# Mutational analysis of a nanobody against a streptococcal thioredoxin domain-containing protein

The target was a thioredoxin domain-containing protein from *Streptococcus*.

Target sequence: MRPKEKETSMTFEEIVANFIPSSVAEVTSAIASGKDMIVFLGRSSCPYCRRFAPKLAQVATDNQKEVYFVDSENAADAAELAAFRENYQLVTVPALLVSYDQHQRAVCDSSLTPDDILAFLTRE

Starting nanobody, numbered sequentially rather than by an antibody scheme: QLQLVESGGGLVQAGGSLRLSCTASGSADDMGWFRQGPGKEREFVAVIDLYSGDKYYVDSVKGRFTISRDNAKNTLYLQMNSLKSEDTAVYYCAAIRKGYIIDFYWGKGTRVTVSS

The two are predicted to dock like this:
Amino acid sequence: MRPKEKETSMTFEEIVANFIPSSVAEVTSAIASGKDMIVFLGRSSCPYCRRFAPKLAQVATDNQKEVYFVDSENAADAAELAAFRENYQLVTVPALLVSYDQHQRAVCDSSLTPDDILAFLTRE
Amino acid sequence: QLQLVESGGGLVQAGGSLRLSCTASGSADDMGWFRQGPGKEREFVAVIDLYSGDKYYVDSVKGRFTISRDNAKNTLYLQMNSLKSEDTAVYYCAAIRKGYIIDFYWGKGTRVTVSS
Repeated sequence: MRPKEKETSMTFEEIVANFIPSSVAEVTSAIASGKDMIVFLGRSSCPYCRRFAPKLAQVATDNQKEVYFVDSENAADAAELAAFRENYQLVTVPALLVSYDQHQRAVCDSSLTPDDILAFLTRE
Repeated sequence: QLQLVESGGGLVQAGGSLRLSCTASGSADDMGWFRQGPGKEREFVAVIDLYSGDKYYVDSVKGRFTISRDNAKNTLYLQMNSLKSEDTAVYYCAAIRKGYIIDFYWGKGTRVTVSS
């Protein structure tokens, strides 16, 4: 058996397989019902998303956080996705949206460090 | 933590008017109204930029709805005239604090029902 490869050897698809795949309708319904949500919006064709996803996955695993993945290239969601991005000002991908009760926070920044991501996920 | 409390919803006949109010516990950069009709997603209605005073509306309410703010009372209003059955929804007050991280705050909503 070979030694474990570096964390960056996983593909985007392998990394996001650890997240819960979701449609926009599912995410918006969960937020409306008051469910605590961490939403990652991204796509495999985006180099910044490929850089960001491993950092998010590590932070989520280490801190027992559940992440919902919305694919920004899902044609079936196109109209709902456009409205969702406009409503939460998710201008670029990767985008991270956190919802707690009646409060959401959003950031579009692939350069966040794991510590920055953790602070974002746990900020009051 | 910013708290938003809506009031003024109710049952009204088509062609009628209602005024919604939203009191905020603190400052924000933008404030606005969204609504969610039966079986629909939450949609934008109107927003006011609290710096510039600029107002923006979804096309379906232009000329019928007016957003306004009383800065002294920290209260946002939505005057809804010429109401239609399609305006039936839960109306949510929203506030946005802009920065590197964008924060969105919502009220619990006030129900508006427009009967034909």

All structures and binding outcomes described here were computed, not measured.

## 1. Ile96Leu, Asp103Trp and Phe104Thr

Together, Ile96Leu, Asp103Trp and Phe104Thr were predicted to make the nanobody bind far less tightly than the starting design, which served as the reference. Originally, binder Asp103 hydrogen-bonded to target His103 and lay against target Arg105. Binder Phe104 rested on target Tyr88, Gln89 and Gln104, while Ile96 only grazed that same Gln89. The mutant could not be placed reliably, leaving each mutation's share of the loss unclear.

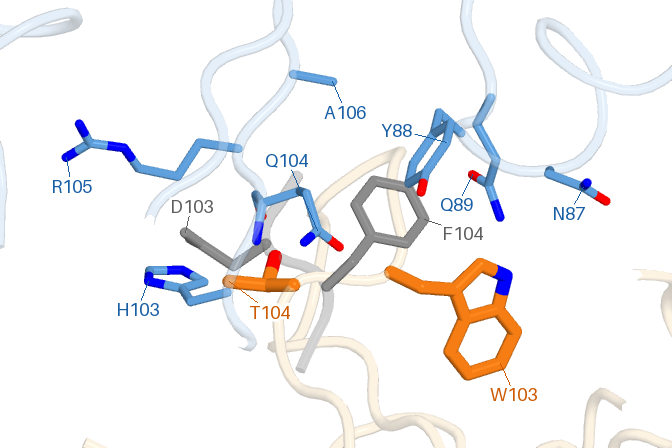
Phe104Thr and Asp103Trp overlaid on the reference pose near target Tyr88 and His103, with old side chains gray, new ones orange and target residues blue. Each close-up shows one of several predicted models, with close polar atoms joined by dashes; only those that persist from model to model count as bonds in the text.

## 2. Phe104Leu

With Phe104Leu in place, predicted binding was about the same as for the reference. Leucine kept the packing against target Tyr88 and the backbone hydrogen bond to target Gln104, but lost the ring's other contacts. Binder Ile102 now reached target Gln89, perhaps compensating, while binder Ile101 left target Arg105. The mutation was not retained.

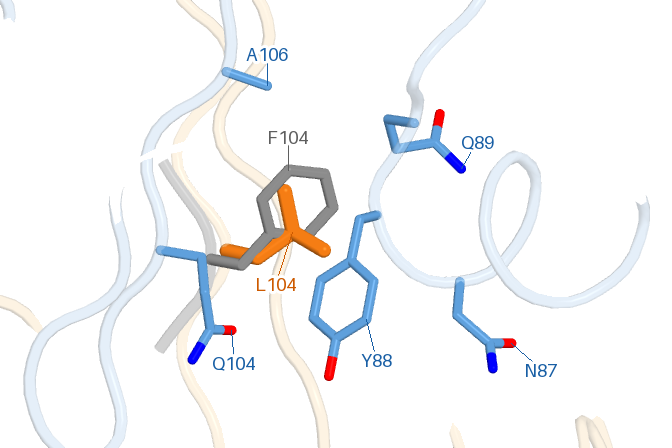
Phe104Leu beside target Tyr88, Gln89 and Gln104.

## 3. Ile102Val and Asp103Thr

The effect of Ile102Val and Asp103Thr was to weaken predicted binding greatly. In the reference, binder Ile102 formed a backbone hydrogen bond with target Ala106, which valine could in principle also make. Threonine, however, removed a negative charge beside target His103 and Arg105. This seemed the likelier cause, although no dependable complex was obtained.

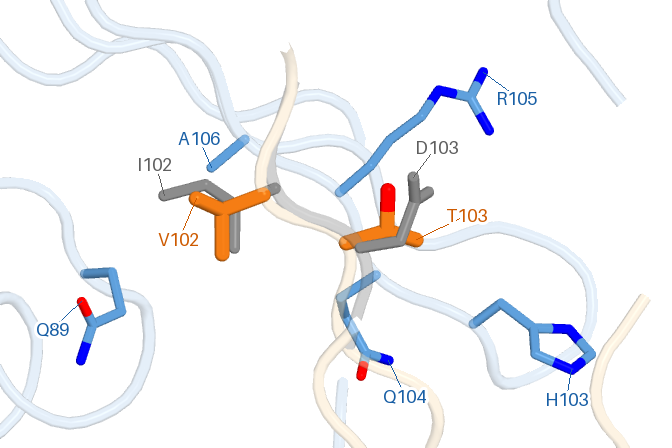
Ile102Val and Asp103Thr with target His103, Arg105 and Ala106.

## 4. Tyr100Phe and Tyr105Asp

Put simply, Tyr100Phe and Tyr105Asp left the nanobody's modelled affinity about where it was. Binder Tyr100 had touched target Val107, Asp109 and Leu112; phenylalanine kept the last two contacts but lost a hydrogen bond to Asp109. At binder position 105, packing against target His103 gave way to a hydrogen bond, and binder Asp103 gained a salt bridge to target Arg123. Gains and losses may have cancelled, and the reference stood.

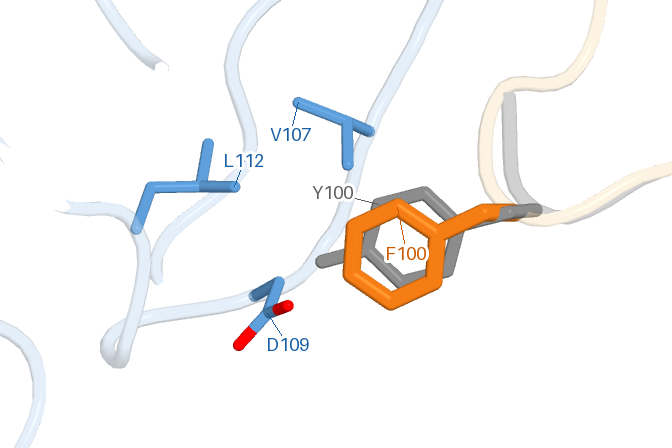
Tyr100Phe near target Val107, Asp109 and Leu112.

## 5. Asp103Thr

With Asp103Thr alone, computed binding was far weaker than for the reference, and no credible binding mode emerged. Threonine can form hydrogen bonds but lacks a carboxylate, which probably suited the imidazole of target His103 and the positive charge of target Arg105. This mutation was sufficient to account for the loss in mutant 3.

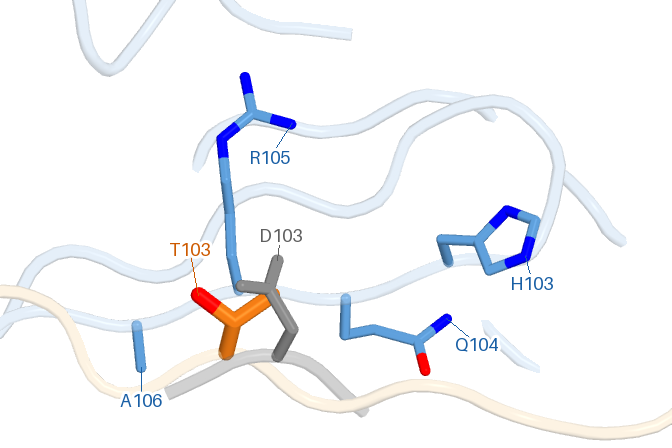
Asp103Thr beside target His103 and Arg105.

## 6. Ile102Leu and Tyr105Arg

Introducing Ile102Leu and Tyr105Arg weakened predicted binding. The original residues had supplied, respectively, a backbone bond to target Ala106 and a ring against target His103. The mutant's placement was too uncertain to follow these contacts. Arginine may have been a poor substitute for an aromatic partner of histidine, but this pair could not separate the two effects.

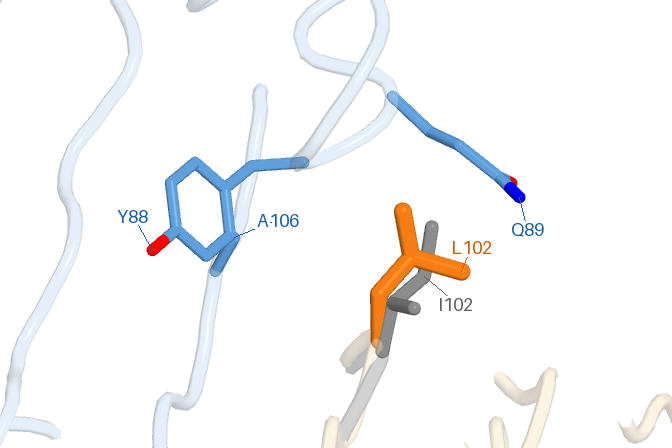
Ile102Leu with target Tyr88, Gln89 and Ala106.

## 7. Tyr100Arg, Asp103Ile and Phe104Trp

Tyr100Arg, Asp103Ile and Phe104Trp were predicted to loosen binding severely, and the complex was poorly defined. Arginine might have paired with target Asp109, and tryptophan might have covered target Tyr88. Any such benefit was apparently outweighed, plausibly because isoleucine offered only hydrocarbon to the polar site occupied by binder Asp103.

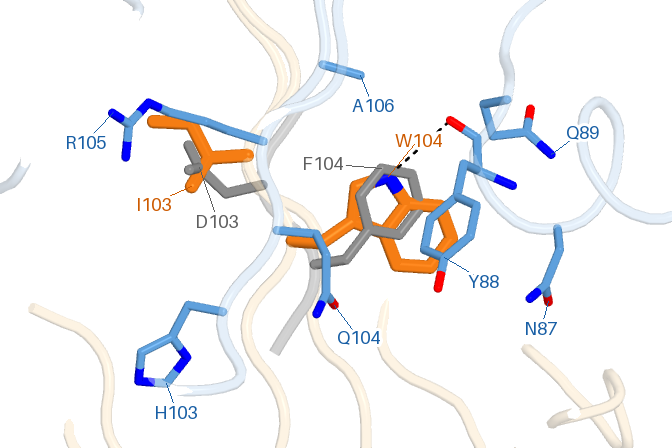
Phe104Trp and Asp103Ile near target Tyr88, His103 and Arg105.

## 8. Ile96Val, Asp103Ser and Tyr105Phe

With Ile96Val, Asp103Ser and Tyr105Phe in place, expected binding fell far below that of the reference, with no reliable pose. Two changes were conservative: valine shortened a side chain that scarcely met the target, and phenylalanine preserved a ring for target His103. Suspicion therefore fell again on the missing aspartate, whose charge serine could not supply.

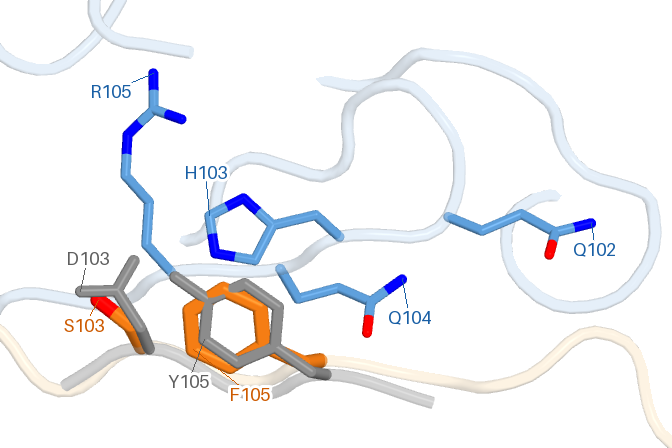
Asp103Ser and Tyr105Phe alongside target Gln102 to Arg105.

## 9. Tyr51Asn, Lys55Thr and Ile102Leu

The combined effect of Tyr51Asn, Lys55Thr and Ile102Leu was to leave predicted binding essentially unchanged, and none was kept. Binder positions 51 and 55 had no persistent target contact before or after. Leu102 preserved the backbone bond to target Ala106 and added packing against target Gln89. Its apparent tolerance suggested that Tyr105Arg had caused the loss in mutant 6.

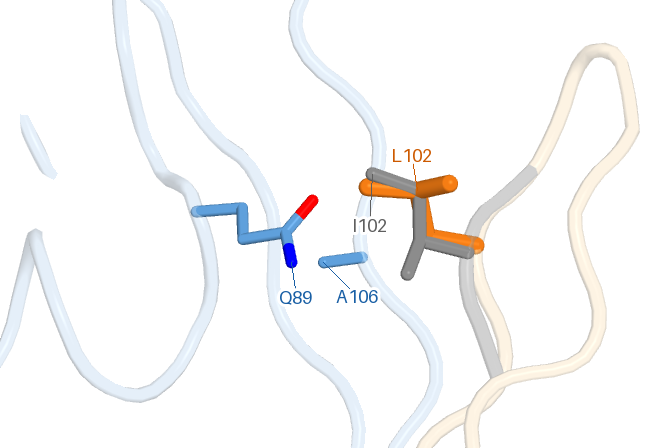
Ile102Leu beside target Gln89 and Ala106.

## 10. Ile102Val and Asp103Arg

Ile102Val and Asp103Arg made the nanobody bind much less tightly in the prediction. Without a trustworthy complex, the fate of the backbone bond to target Ala106 was unknown. Arginine reversed the charge at binder position 103 and would be expected to repel target Arg105.

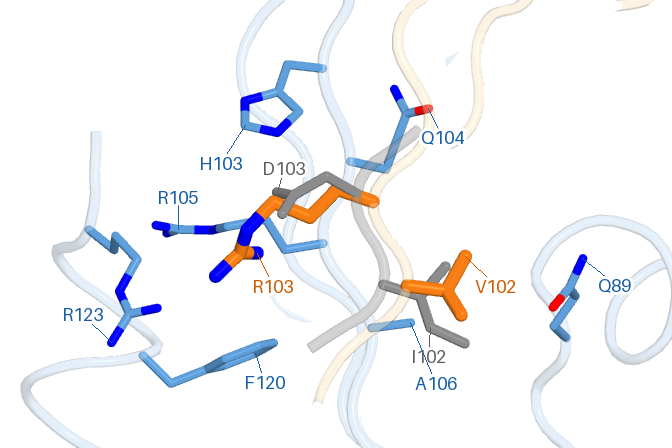
Ile102Val and Asp103Arg superimposed on the reference pose near target His103, Arg105 and Arg123.

## 11. Ile102Asp, Asp103Thr and Tyr105Lys

With Ile102Asp, Asp103Thr and Tyr105Lys, modelled binding was far weaker than for the reference, and the mutant had no well-defined position. Asp103Thr had already produced such a loss alone, so little could be inferred about its companions. An aspartate one position earlier evidently did not rescue this combination, perhaps because neighbouring side chains in an extended segment point in opposite directions.

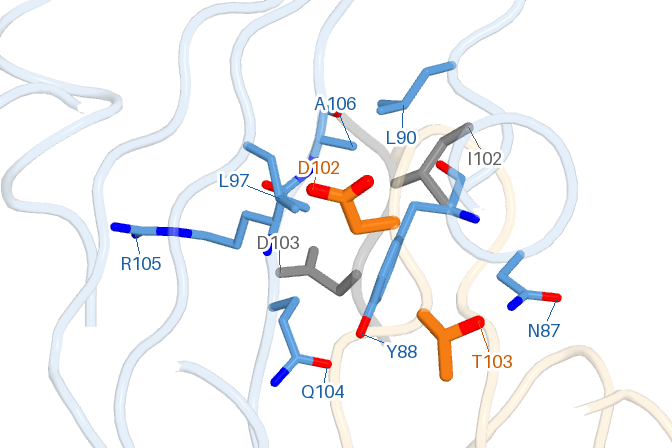
Asp103Thr and Ile102Asp overlaid on the reference pose with target Tyr88, Arg105 and Ala106.

## 12. Phe104Leu and Tyr105Trp

The effect of Phe104Leu and Tyr105Trp was to strengthen predicted binding greatly, and this mutant became the reference. As in mutant 2, binder Leu104 held target Tyr88 and the backbone of target Gln104, while binder Ile101 lost target Arg105. Binder Ile96 and Ile102 both settled against target Gln89.

Because Phe104Leu alone had been neutral, the gain pointed to Trp105. Like tyrosine, it lay against target His103, but its larger indole probably covered that ring more fully.

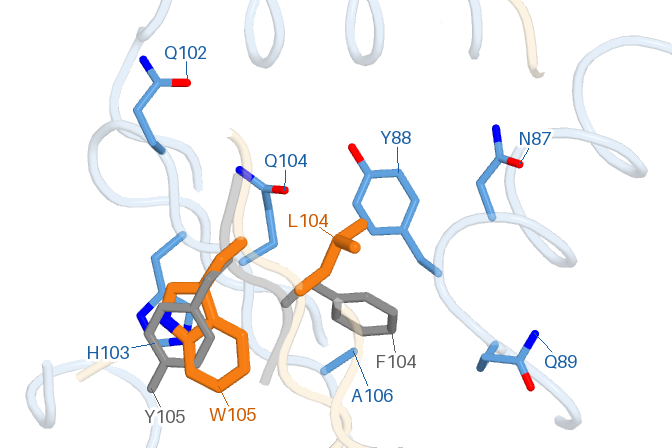
Phe104Leu and Tyr105Trp with target Tyr88, His103 and Gln104.

## 13. Tyr100Asn and Ile102Gln

Tyr100Asn and Ile102Gln were predicted to make binding much looser than for the new reference. Binder Tyr100 had packed against target Val107 and Asp109 and hydrogen-bonded to the latter, whereas asparagine merely brushed target Ala106 and Val107. Binder Gln102 kept its backbone bond, but neither it nor Ile96 packed against target Gln89 any longer. Backbone pairing thus appeared to need support from nonpolar side chains.

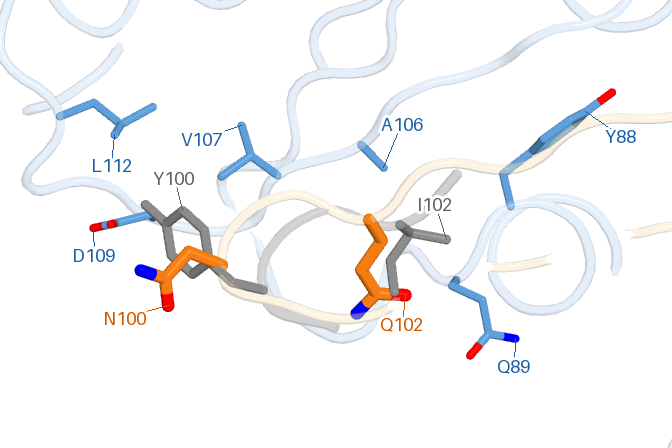
Ile102Gln and Tyr100Asn near target Gln89, Val107 and Asp109.

## 14. Leu50Ser and Ile101Tyr

With Leu50Ser and Ile101Tyr in place, computed binding was stronger than for the reference, and both were carried forward. Binder Ile101 had rested only on target Phe120, whereas the broader tyrosine also reached target Arg105 and Val107. Binder Asp103 gained a salt bridge to that arginine. Binder position 50 made no stable target contact, so the new ring was the likelier contributor, though it was not tested alone.

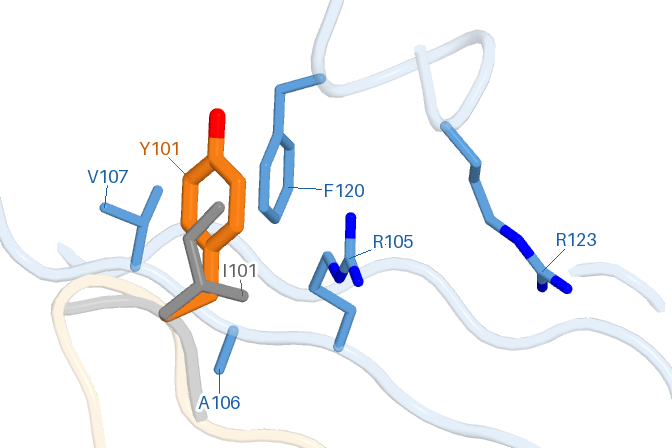
Ile101Tyr among target Arg105, Val107 and Phe120.

## 15. Lys98Asn and Trp105Leu

Lys98Asn and Trp105Leu together weakened predicted binding sharply and left the pose unresolved. Binder Lys98 had only skimmed target Gln89, while Trp105 had lain against target His103. Exchanging the flat indole for a smaller, branched side chain was the more plausible cause, consistent with mutant 12.

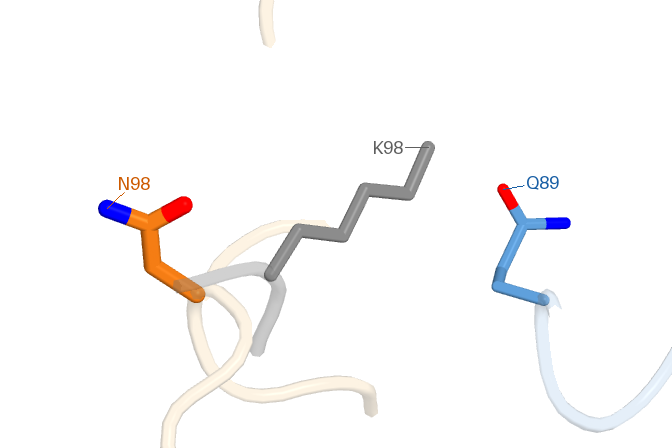
Lys98Asn superimposed on the reference pose beside target Gln89.

## 16. Asp49Arg

Put simply, Asp49Arg was predicted to make the nanobody bind more tightly, and it entered the reference. Neither side chain made a lasting target contact, so the contacts did not explain the gain. A longer-range attraction to acidic target residues such as Glu86 was one possibility.

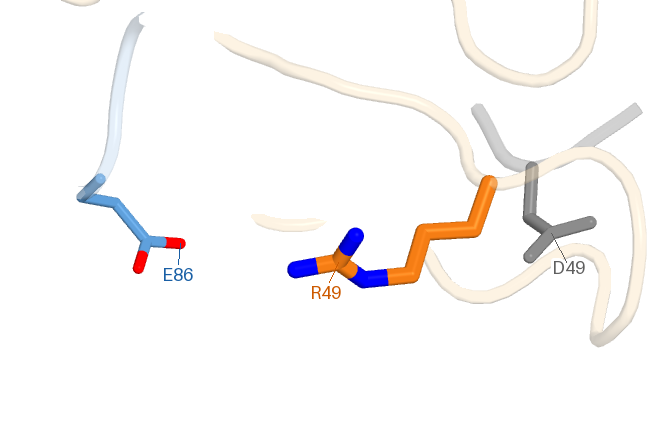
Asp49Arg with target Glu86.

## 17. Leu104His

With Leu104His in place, expected binding was weaker than for the reference. Histidine retained the packing against target Tyr88 and the backbone bond to target Gln104, and added a hydrogen bond to the backbone of target Asn87. That extra bond may not have repaid the cost of removing a polar ring from water at a site that accepted leucine and phenylalanine.

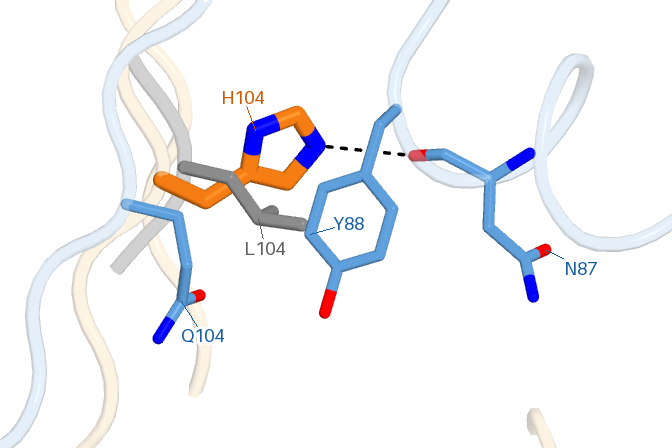
Leu104His beside target Asn87, Tyr88 and Gln104.

## 18. Tyr101Phe, Ile102Leu and Leu104Phe

The joint effect of Tyr101Phe, Ile102Leu and Leu104Phe was to strengthen modelled binding, and all three were adopted. Binder Phe101 and Leu102 kept their predecessors' contacts, suggesting that the hydroxyl at 101 was dispensable. The restored Phe104 again packed against target Gln89 and Gln104 as well as Tyr88.

Elsewhere, binder Tyr100 lost its contacts with target Val107 and Asp109, while binder Glu41 met target Ala83 and, despite their like charges, target Glu80. The nanobody may have shifted as a whole, and no single mutation could be credited.

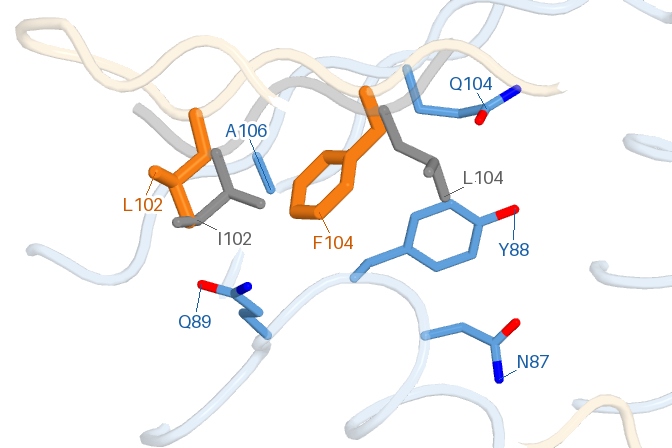
Leu104Phe and Ile102Leu with target Tyr88, Gln89, Gln104 and Ala106.

## 19. Tyr100His and Asp103Phe

Tyr100His and Asp103Phe made predicted binding far less tight, and no convincing complex formed. In the reference, binder Tyr100 packed only against target Leu112, whereas Asp103 held a hydrogen bond to target His103 and a salt bridge to target Arg105. A phenyl side chain could provide neither, which probably dominated the result.

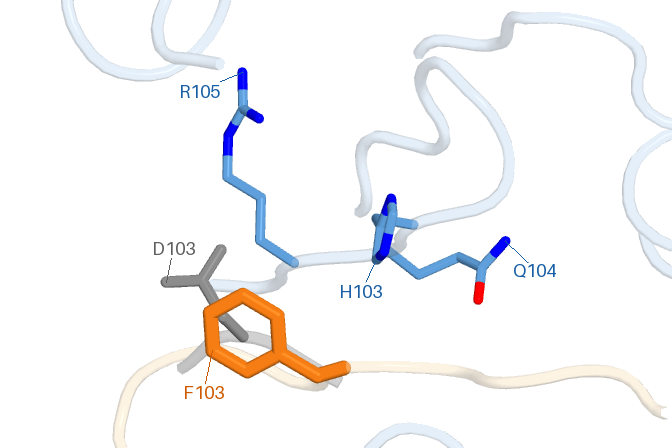
Asp103Phe beside target His103, Gln104 and Arg105.

## The best design and what the predictions favored

Mutant 18 was the best design, with a confidently modelled interface and far stronger predicted binding than the starting nanobody. Its net changes were Asp49Arg, Leu50Ser, Ile101Phe, Ile102Leu and Tyr105Trp.

Final sequence: QLQLVESGGGLVQAGGSLRLSCTASGSADDMGWFRQGPGKEREFVAVIRSYSGDKYYVDSVKGRFTISRDNAKNTLYLQMNSLKSEDTAVYYCAAIRKGYFLDFWWGKGTRVTVSS

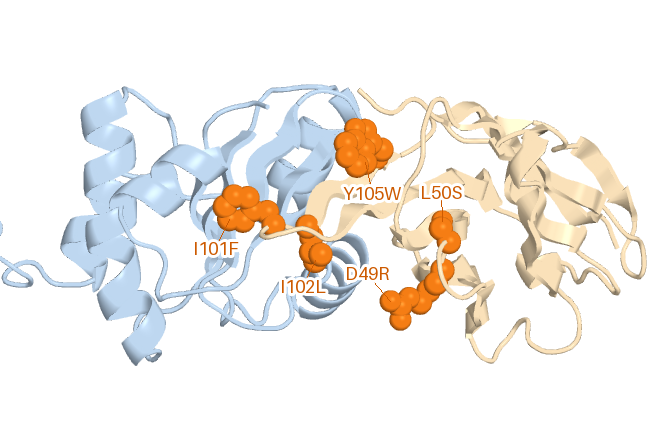
The final complex, with the target pale blue, the binder pale orange and side chains that differ from the start as orange spheres.

The predictions favored a binder segment running along a target strand, with binder residues 102, 104 and 106 forming backbone hydrogen bonds to target Ala106, Gln104 and Gln102, respectively. Binder Phe34, Arg42 and Trp106 also met the adjacent target helix around Asn87, although they were never varied. Away from the contacts, arginine was preferred to aspartate at binder position 49.

The clearest side-chain preference was for aspartate at binder position 103, facing target His103 and Arg105. Every mutant lacking it fared far worse, although only threonine was tested alone. Around it, the predictions favored an aromatic ring at 101 against target Arg105, Val107 and Phe120, leucine or isoleucine at 102 against target Gln89, phenylalanine or leucine at 104 against target Tyr88, and tryptophan at 105 against target His103. They argued against replacing binder Asp103 or placing histidine at 104 and, less certainly because the mutations were combined, against polar residues at 102 and leucine or positive charge at 105.